Researcher: An arginine stands out on a helical face of hemerythrin from Clostridiaceae, flanked by leucines, a valine and more basic residues. That is our site, and our candidate is a 94-residue minibinder.

The target sequence is MIKWDEKFSCGIEVFDKQHQKLFEMIQQLHEEILKHKDNLYDNYDTINSIIAELKGYTLEHFKEEEEKMRQYGYSELLHHRVEHKKFIDKVQQLTKKDIDVDQIGITIEIVDFIASWIGNHILKTDMKYSEFLRQQGVQ

The starting binder is NEGIKLLEALVKKYDVKLNEVVRQAAAIAAASGGGGSSESNEELSALIEILDAMIDTLIDLLINNVPESDPKWEDFIDFMKKIDDAIYDIMKAQ

How do they meet?

Modeller: Every structure and binding effect here is computed rather than measured. That arginine is the target's Arg81, which forms salt bridges with Asp52 and Asp56 on the binder's second helix. Further along that helix, Ile55, Ile59 and Ile63 cover the target's Arg81, Val82, Lys85 and Lys86. The binder's first helix meets the target's Arg70 and Leu78.

Researcher: Should S45D+I63V+N64K, all in the binder's second helix, be considered a gain-of-binding variant?

Modeller: Yes, the predicted gain is large, and this becomes the working design. The smaller Val63 keeps the contact with the target's Lys86 but lets go of Lys85, while positions 45 and 64 have no lasting contact before or after.

The whole binder shifts. Its Val11 and Leu18 leave the target's Leu78 and Arg70, and its Asp52 loses a backbone hydrogen bond to Arg81. In exchange, the binder's Asp52 pairs with Arg70, its Glu68 pairs with Lys86, and its Trp73 settles against Val82. The new seating may explain the gain, but no single mutation can take the credit.

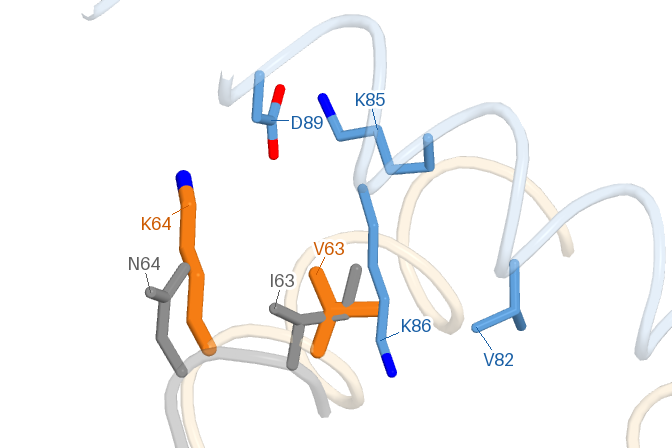
I63V and N64K near the target's Val82, Lys85, Lys86 and Asp89, with old side chains gray, new ones orange and target residues blue. Dashes in these pictures mark polar contacts in a single prediction; a bond that most other predictions lack is treated as absent in the text.

Researcher: Is D60F good or bad for binding?

Modeller: Neither, by prediction, so Asp60 stays. On the second helix, it forms a salt bridge with the target's Lys85 but also sits near the target's Asp89, a like charge. Phenylalanine still leans on Lys85 and removes both the attraction and the repulsion, which may cancel.

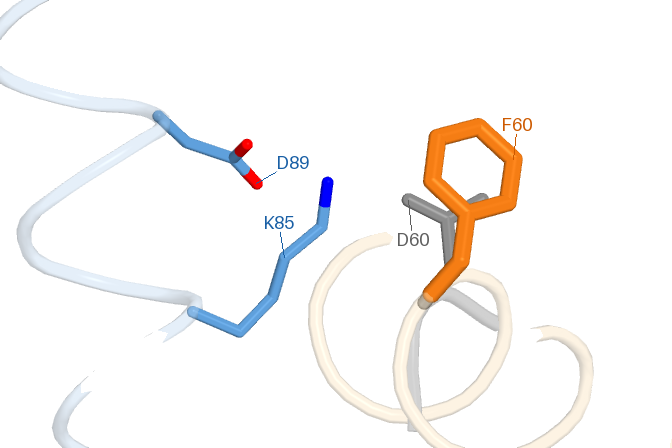
D60F beside the target's Lys85 and Asp89.

Researcher: Briefly, what about D52N and binding?

Modeller: No appreciable effect is predicted, and we keep Asp52. Its salt bridges to the target's Arg70 and Arg81 give way to a hydrogen bond from asparagine to Arg70. A neutral polar group seems sufficient, perhaps because the binder's Asp56 still pairs with Arg81.

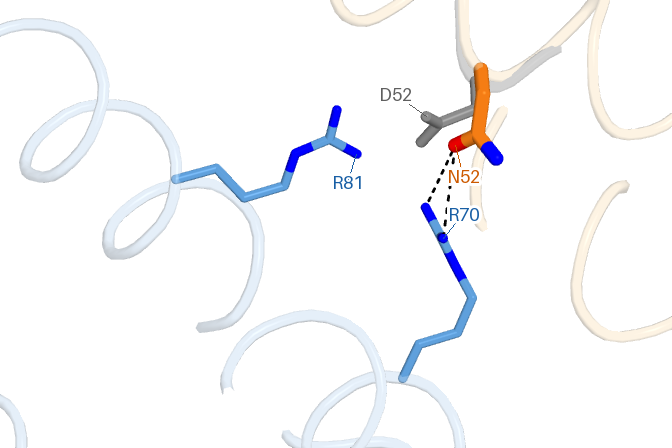
D52N with the target's Arg70 and Arg81.

Researcher: Could D84S weaken the interaction?

Modeller: Unlikely; it is expected to stay similar, so the working design is unchanged. Asp84, on the binder's third helix, pairs with the target's Arg70. Serine gives that up and touches the target's Leu78 instead, apparently an even trade.

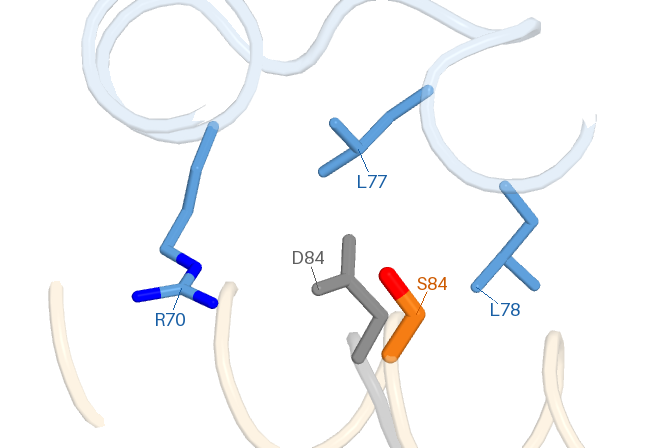
D84S near the target's Arg70, Leu77 and Leu78.

Researcher: What impact does I55E have on binding strength?

Modeller: Modelled strength is essentially unaffected, and Ile55 stays. Isoleucine rests against the target's Arg81. Glutamate keeps that contact, reaches Leu78 and forms salt bridges with Arg70 and Arg81, while the binder's Val63 picks up the target's Lys85. The cost of taking a charge out of water may offset the new pairings.

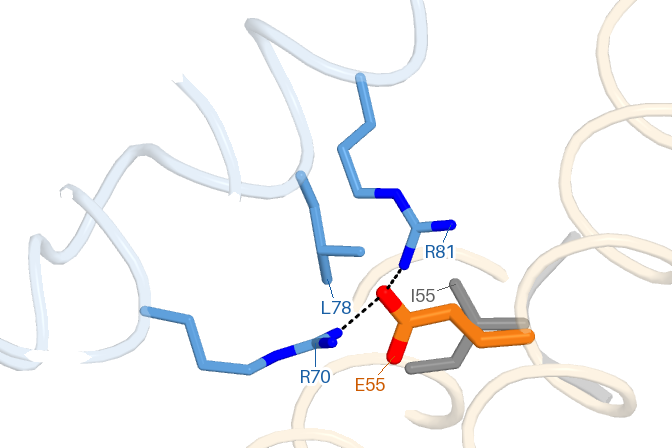
I55E among the target's Arg70, Leu78 and Arg81.

Researcher: Before I put I55Y on the order sheet, does it hurt binding?

Modeller: Yes, predicted binding suffers, so it is dropped. Tyrosine touches the target's Leu78 as well as Arg81, and other contacts rearrange. The binder's Ile59 trades the target's Val82 for Leu78, its Ile77 also meets Leu78, and its Met91 reaches Gln71. Since isoleucine and glutamate both fit, I suspect the bulky ring disturbs how the helix sits.

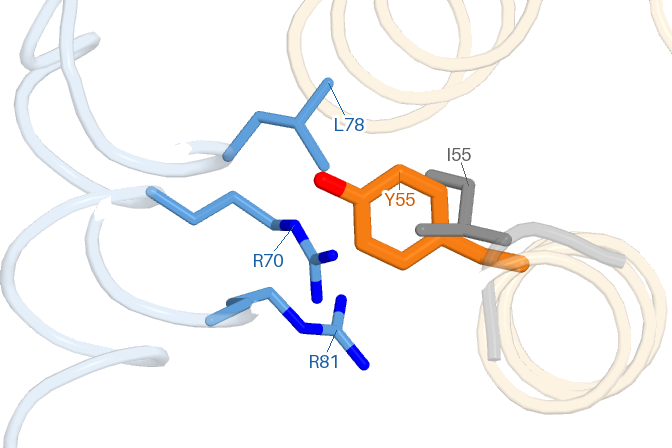
I55Y among the target's Arg70, Leu78 and Arg81.

Researcher: Does Y88W count as a gain-of-binding variant?

Modeller: No, it is predicted to be neutral and is not kept. Tyr88, on the third helix, lies against Gly73 in a target loop. Tryptophan extends that contact to the target's Tyr72, but extra surface here seems to add little.

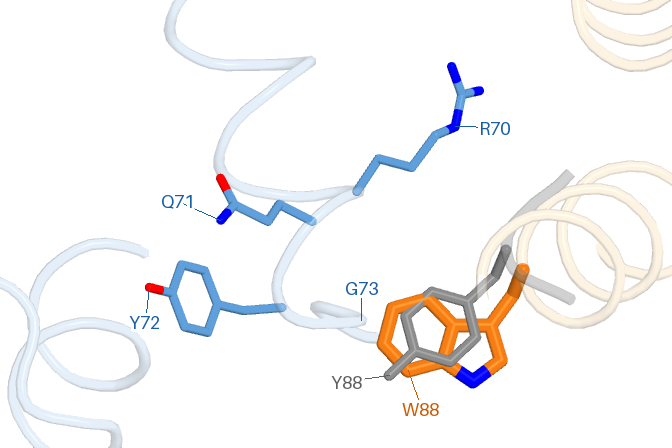
Y88W beside the target's Arg70, Gln71, Tyr72 and Gly73.

Researcher: Good or bad for binding: M80Y+D84F+K92P?

Modeller: Very bad in the prediction, and discarded. All three are in the third helix, where Met80 touches the target's Leu78, Asp84 pairs with its Arg70, and Lys92 has no regular partner. The variant cannot be placed reliably on the target, so its contacts are unknown. The rings could crowd the interface and proline could disrupt the helix end, but these effects cannot be separated.

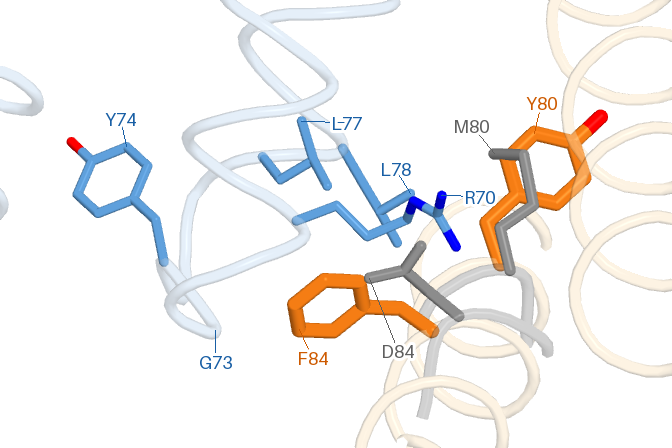
M80Y and D84F with the target's Arg70, Gly73, Tyr74, Leu77 and Leu78.

Researcher: In brief, P67D and binding?

Modeller: No real change is expected, and Pro67 stays. It lies in the loop after the binder's second helix, where neither proline nor aspartate holds any contact with the target.

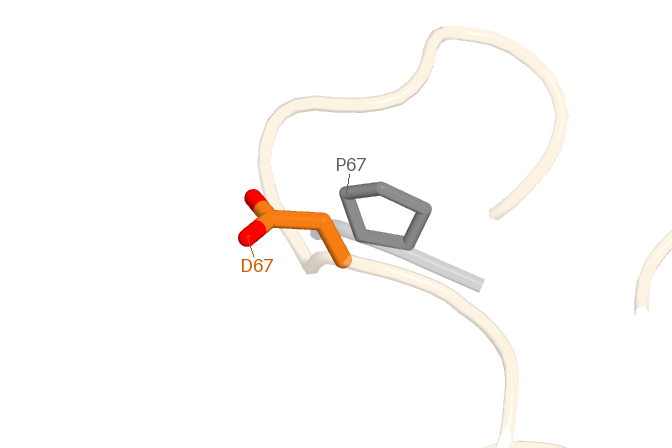
P67D, with no target residue near enough to draw.

Researcher: Might L62F weaken the interaction?

Modeller: Probably not; it is predicted to stay similar, so we keep Leu62. On the second helix, leucine only grazes the target's Val82. Phenylalanine makes proper contact, but the binder's Trp73 loses its own hold on Val82, so one ring may simply replace another. The binder's Ile59 and Val63 also gain the target's Leu78 and Lys85, respectively, without evident benefit.

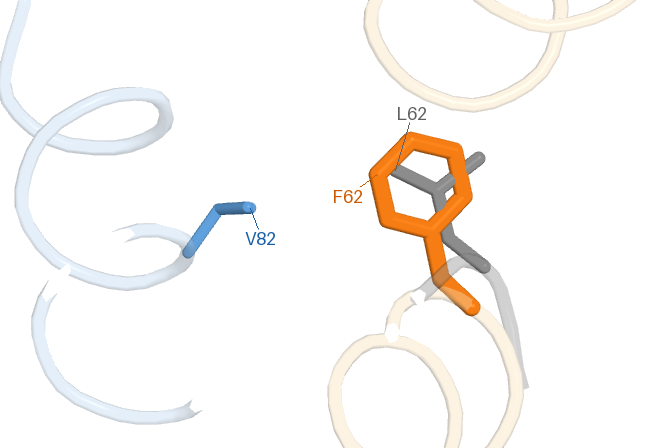
L62F next to the target's Val82.

Researcher: How does M80K affect binding strength?

Modeller: Predicted strength falls sharply, and Met80 stays. Methionine offers a flexible, nonpolar side chain to the target's Leu78, and with lysine no trustworthy binding arrangement emerges. A positive charge probably suits neither that leucine nor the basic surface around it. This single mutation shows the position is sensitive, so M80Y may have contributed to the earlier loss.

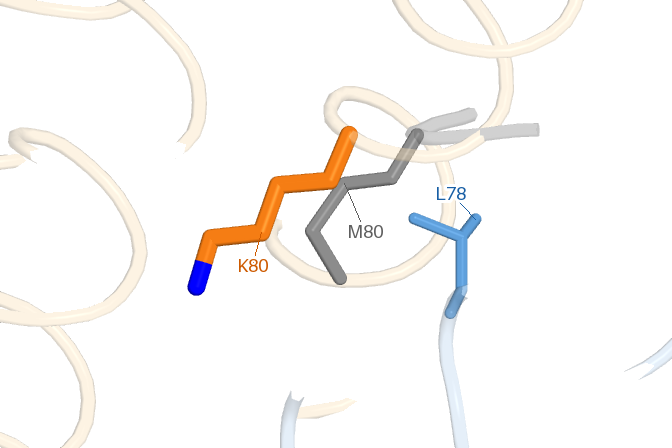
M80K next to the target's Leu78.

Researcher: Before I order D56S+D60L+V63L, does it hurt binding?

Modeller: No, it is modelled as essentially neutral, and the working design stands. Ser56 replaces a salt bridge to the target's Arg81 with a hydrogen bond. Leu60 loses touch with the target, shedding both the Lys85 pairing and the Asp89 repulsion. Leu63 spans the target's Lys85 as well as Lys86. Either each change is minor or they offset one another.

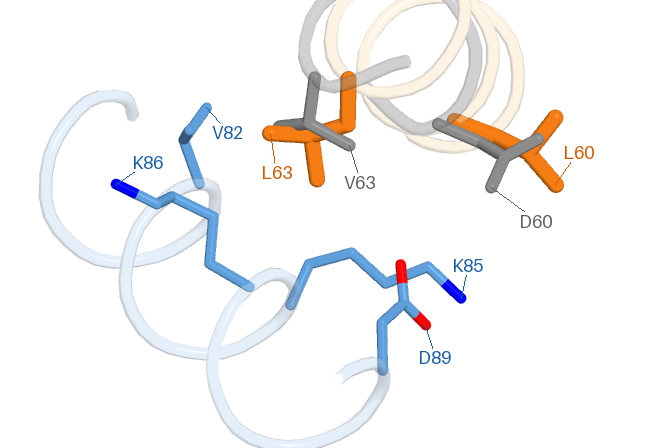
D60L and V63L near the target's Val82, Lys85, Lys86 and Asp89.

Researcher: Should D84E be considered a gain-of-binding variant?

Modeller: Yes, a clear gain is predicted, and Glu84 joins the working design. Aspartate pairs only with the target's Arg70. Glutamate, longer by a methylene, pairs with both Arg70 and Arg81 and lies against the target's Leu77 and Leu78. Reach is the likely reason: aspartate offers the salt bridge and serine the leucine contact, whereas glutamate combines and extends them.

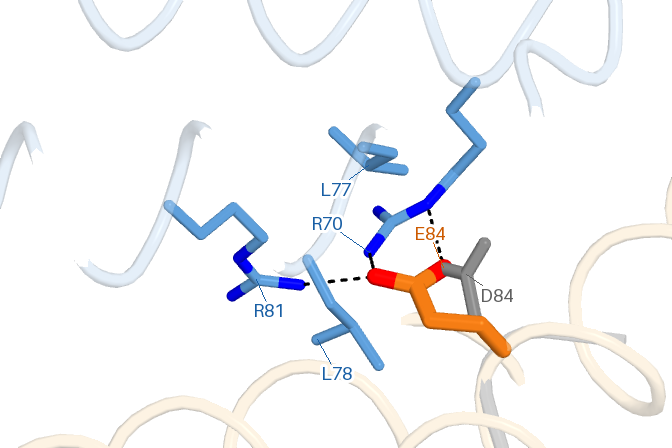
D84E among the target's Arg70, Leu77, Leu78 and Arg81.

Researcher: Is E20K+E42A+L62F good or bad for binding?

Modeller: Neither, according to the prediction, so it is set aside. Positions 20 and 42, in the first and second helices, stay clear of the target. Phe62 again gains the target's Val82 as the binder's Trp73 loses it. A like-charge approach between the binder's Lys64 and the target's Lys85, present in the working design, also disappears.

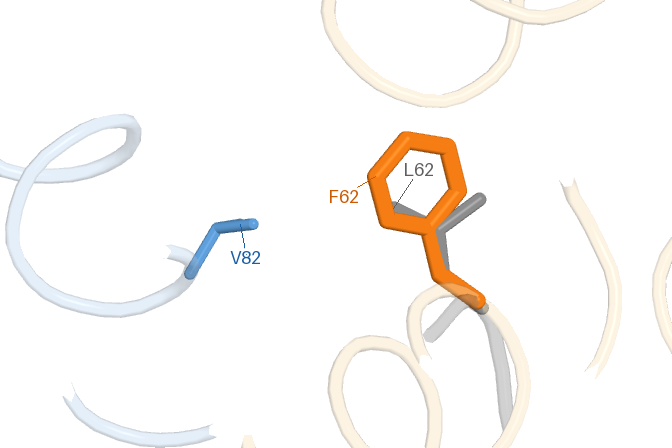
L62F beside the target's Val82.

Researcher: Briefly, I59L+E68K+E84I and binding?

Modeller: It impairs predicted binding and is not kept. Leu59 retains the target's Arg81 and Lys85 but swaps Val82 for Leu78. In the binder's loop, Lys68 turns a salt bridge with the target's Lys86 into a repulsion. Ile84 keeps only the target's Leu78, losing Leu77 and the arginines.

Elsewhere, the binder's Asp60 leaves the target's Lys85 and Asp89, and its Asp56 takes over Lys85. Its Lys64 touches Asp89 and its Tyr88 touches Arg70. Removing acids that face a basic surface is a plausible cause, though the blame cannot be divided.

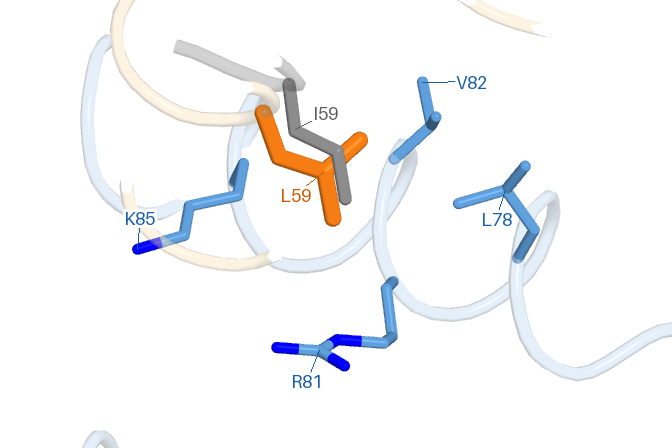
I59L with the target's Leu78, Arg81, Val82 and Lys85.

Researcher: Could V63I+E68N+Y88A weaken the interaction?

Modeller: Unlikely; computed binding is about the same, and none is adopted. Ile63 adds the target's Val82 to the Lys85 and Lys86 that valine now touches. Asn68 holds Lys86 by a hydrogen bond in place of a salt bridge, and Ala88 no longer reaches the target's Gly73. The binder's Lys64 also moves off Lys85. Tolerating isoleucine here cautions against crediting Val63 alone for the first variant's gain.

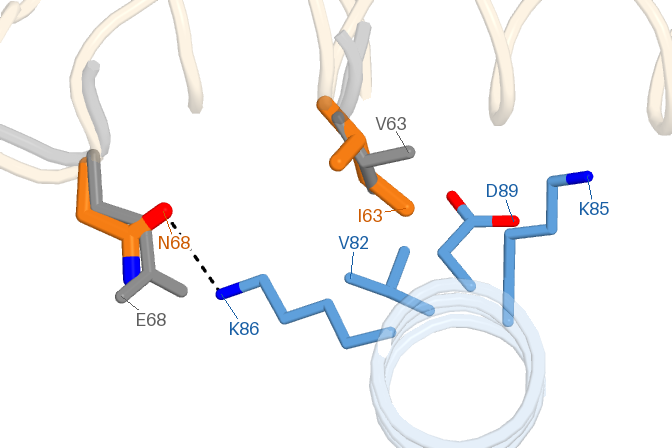
V63I and E68N near the target's Val82, Lys85, Lys86 and Asp89.

Researcher: What does A53G do to binding strength?

Modeller: Predicted strength is unaffected, and Ala53 stays. Neither residue engages the target from this spot on the second helix. The binder's Lys64 again moves away from the target's Lys85, to no visible advantage.

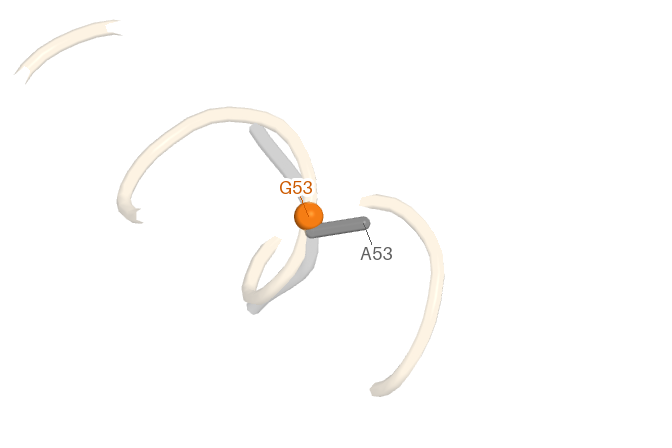
A53G, with no target residue close enough to show.

Researcher: Which design comes out best overall?

Modeller: The one carrying S45D+I63V+N64K+D84E. It is predicted to bind far better than the start, with a confidently modelled interface built on its second and third helices.

Its sequence is NEGIKLLEALVKKYDVKLNEVVRQAAAIAAASGGGGSSESNEELDALIEILDAMIDTLIDLLVKNVPESDPKWEDFIDFMKKIEDAIYDIMKAQ

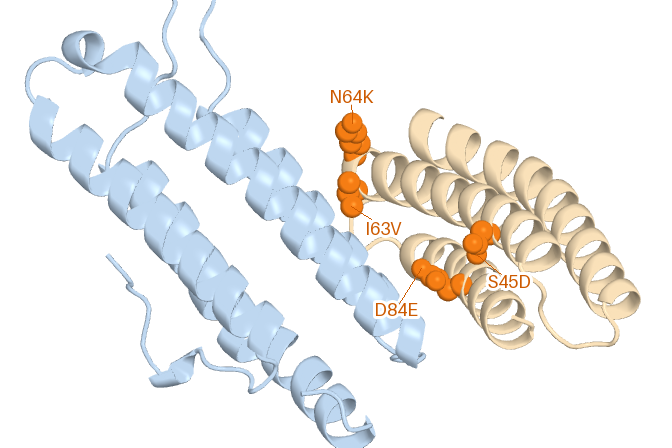
The final complex, with the target pale blue, the binder pale orange and side chains that differ from the start as orange spheres.

Researcher: So what does this target want from a binder?

Modeller: The predictions favor acids facing its basic residues and moderately sized nonpolar side chains over Leu78 and Val82. The clearest preferences on the binder are methionine at 80, against the target's Leu78, and glutamate at 84, long enough to join its Arg70 and Arg81.

The binder's Ile55, Ile59, Val63 and Trp73 cover the stretch from the target's Arg81 to Lys86, while its Ile87 and Met91 lie against Arg70. Binder acids at 52, 56 and 68 suit their partners, though neutral hydrogen bonders appear tolerated, the latter two only tested in combination. Positions 60, 62 and 88 are permissive.

The predictions argue against lysine at 80 and tyrosine at 55. They also disfavor, in combination, rings at 80 and 84 with proline at 92, and leucine at 59 with lysine at 68 and isoleucine at 84. Added contacts alone often leave predicted binding unchanged, so each side chain's size and charge should match what it faces.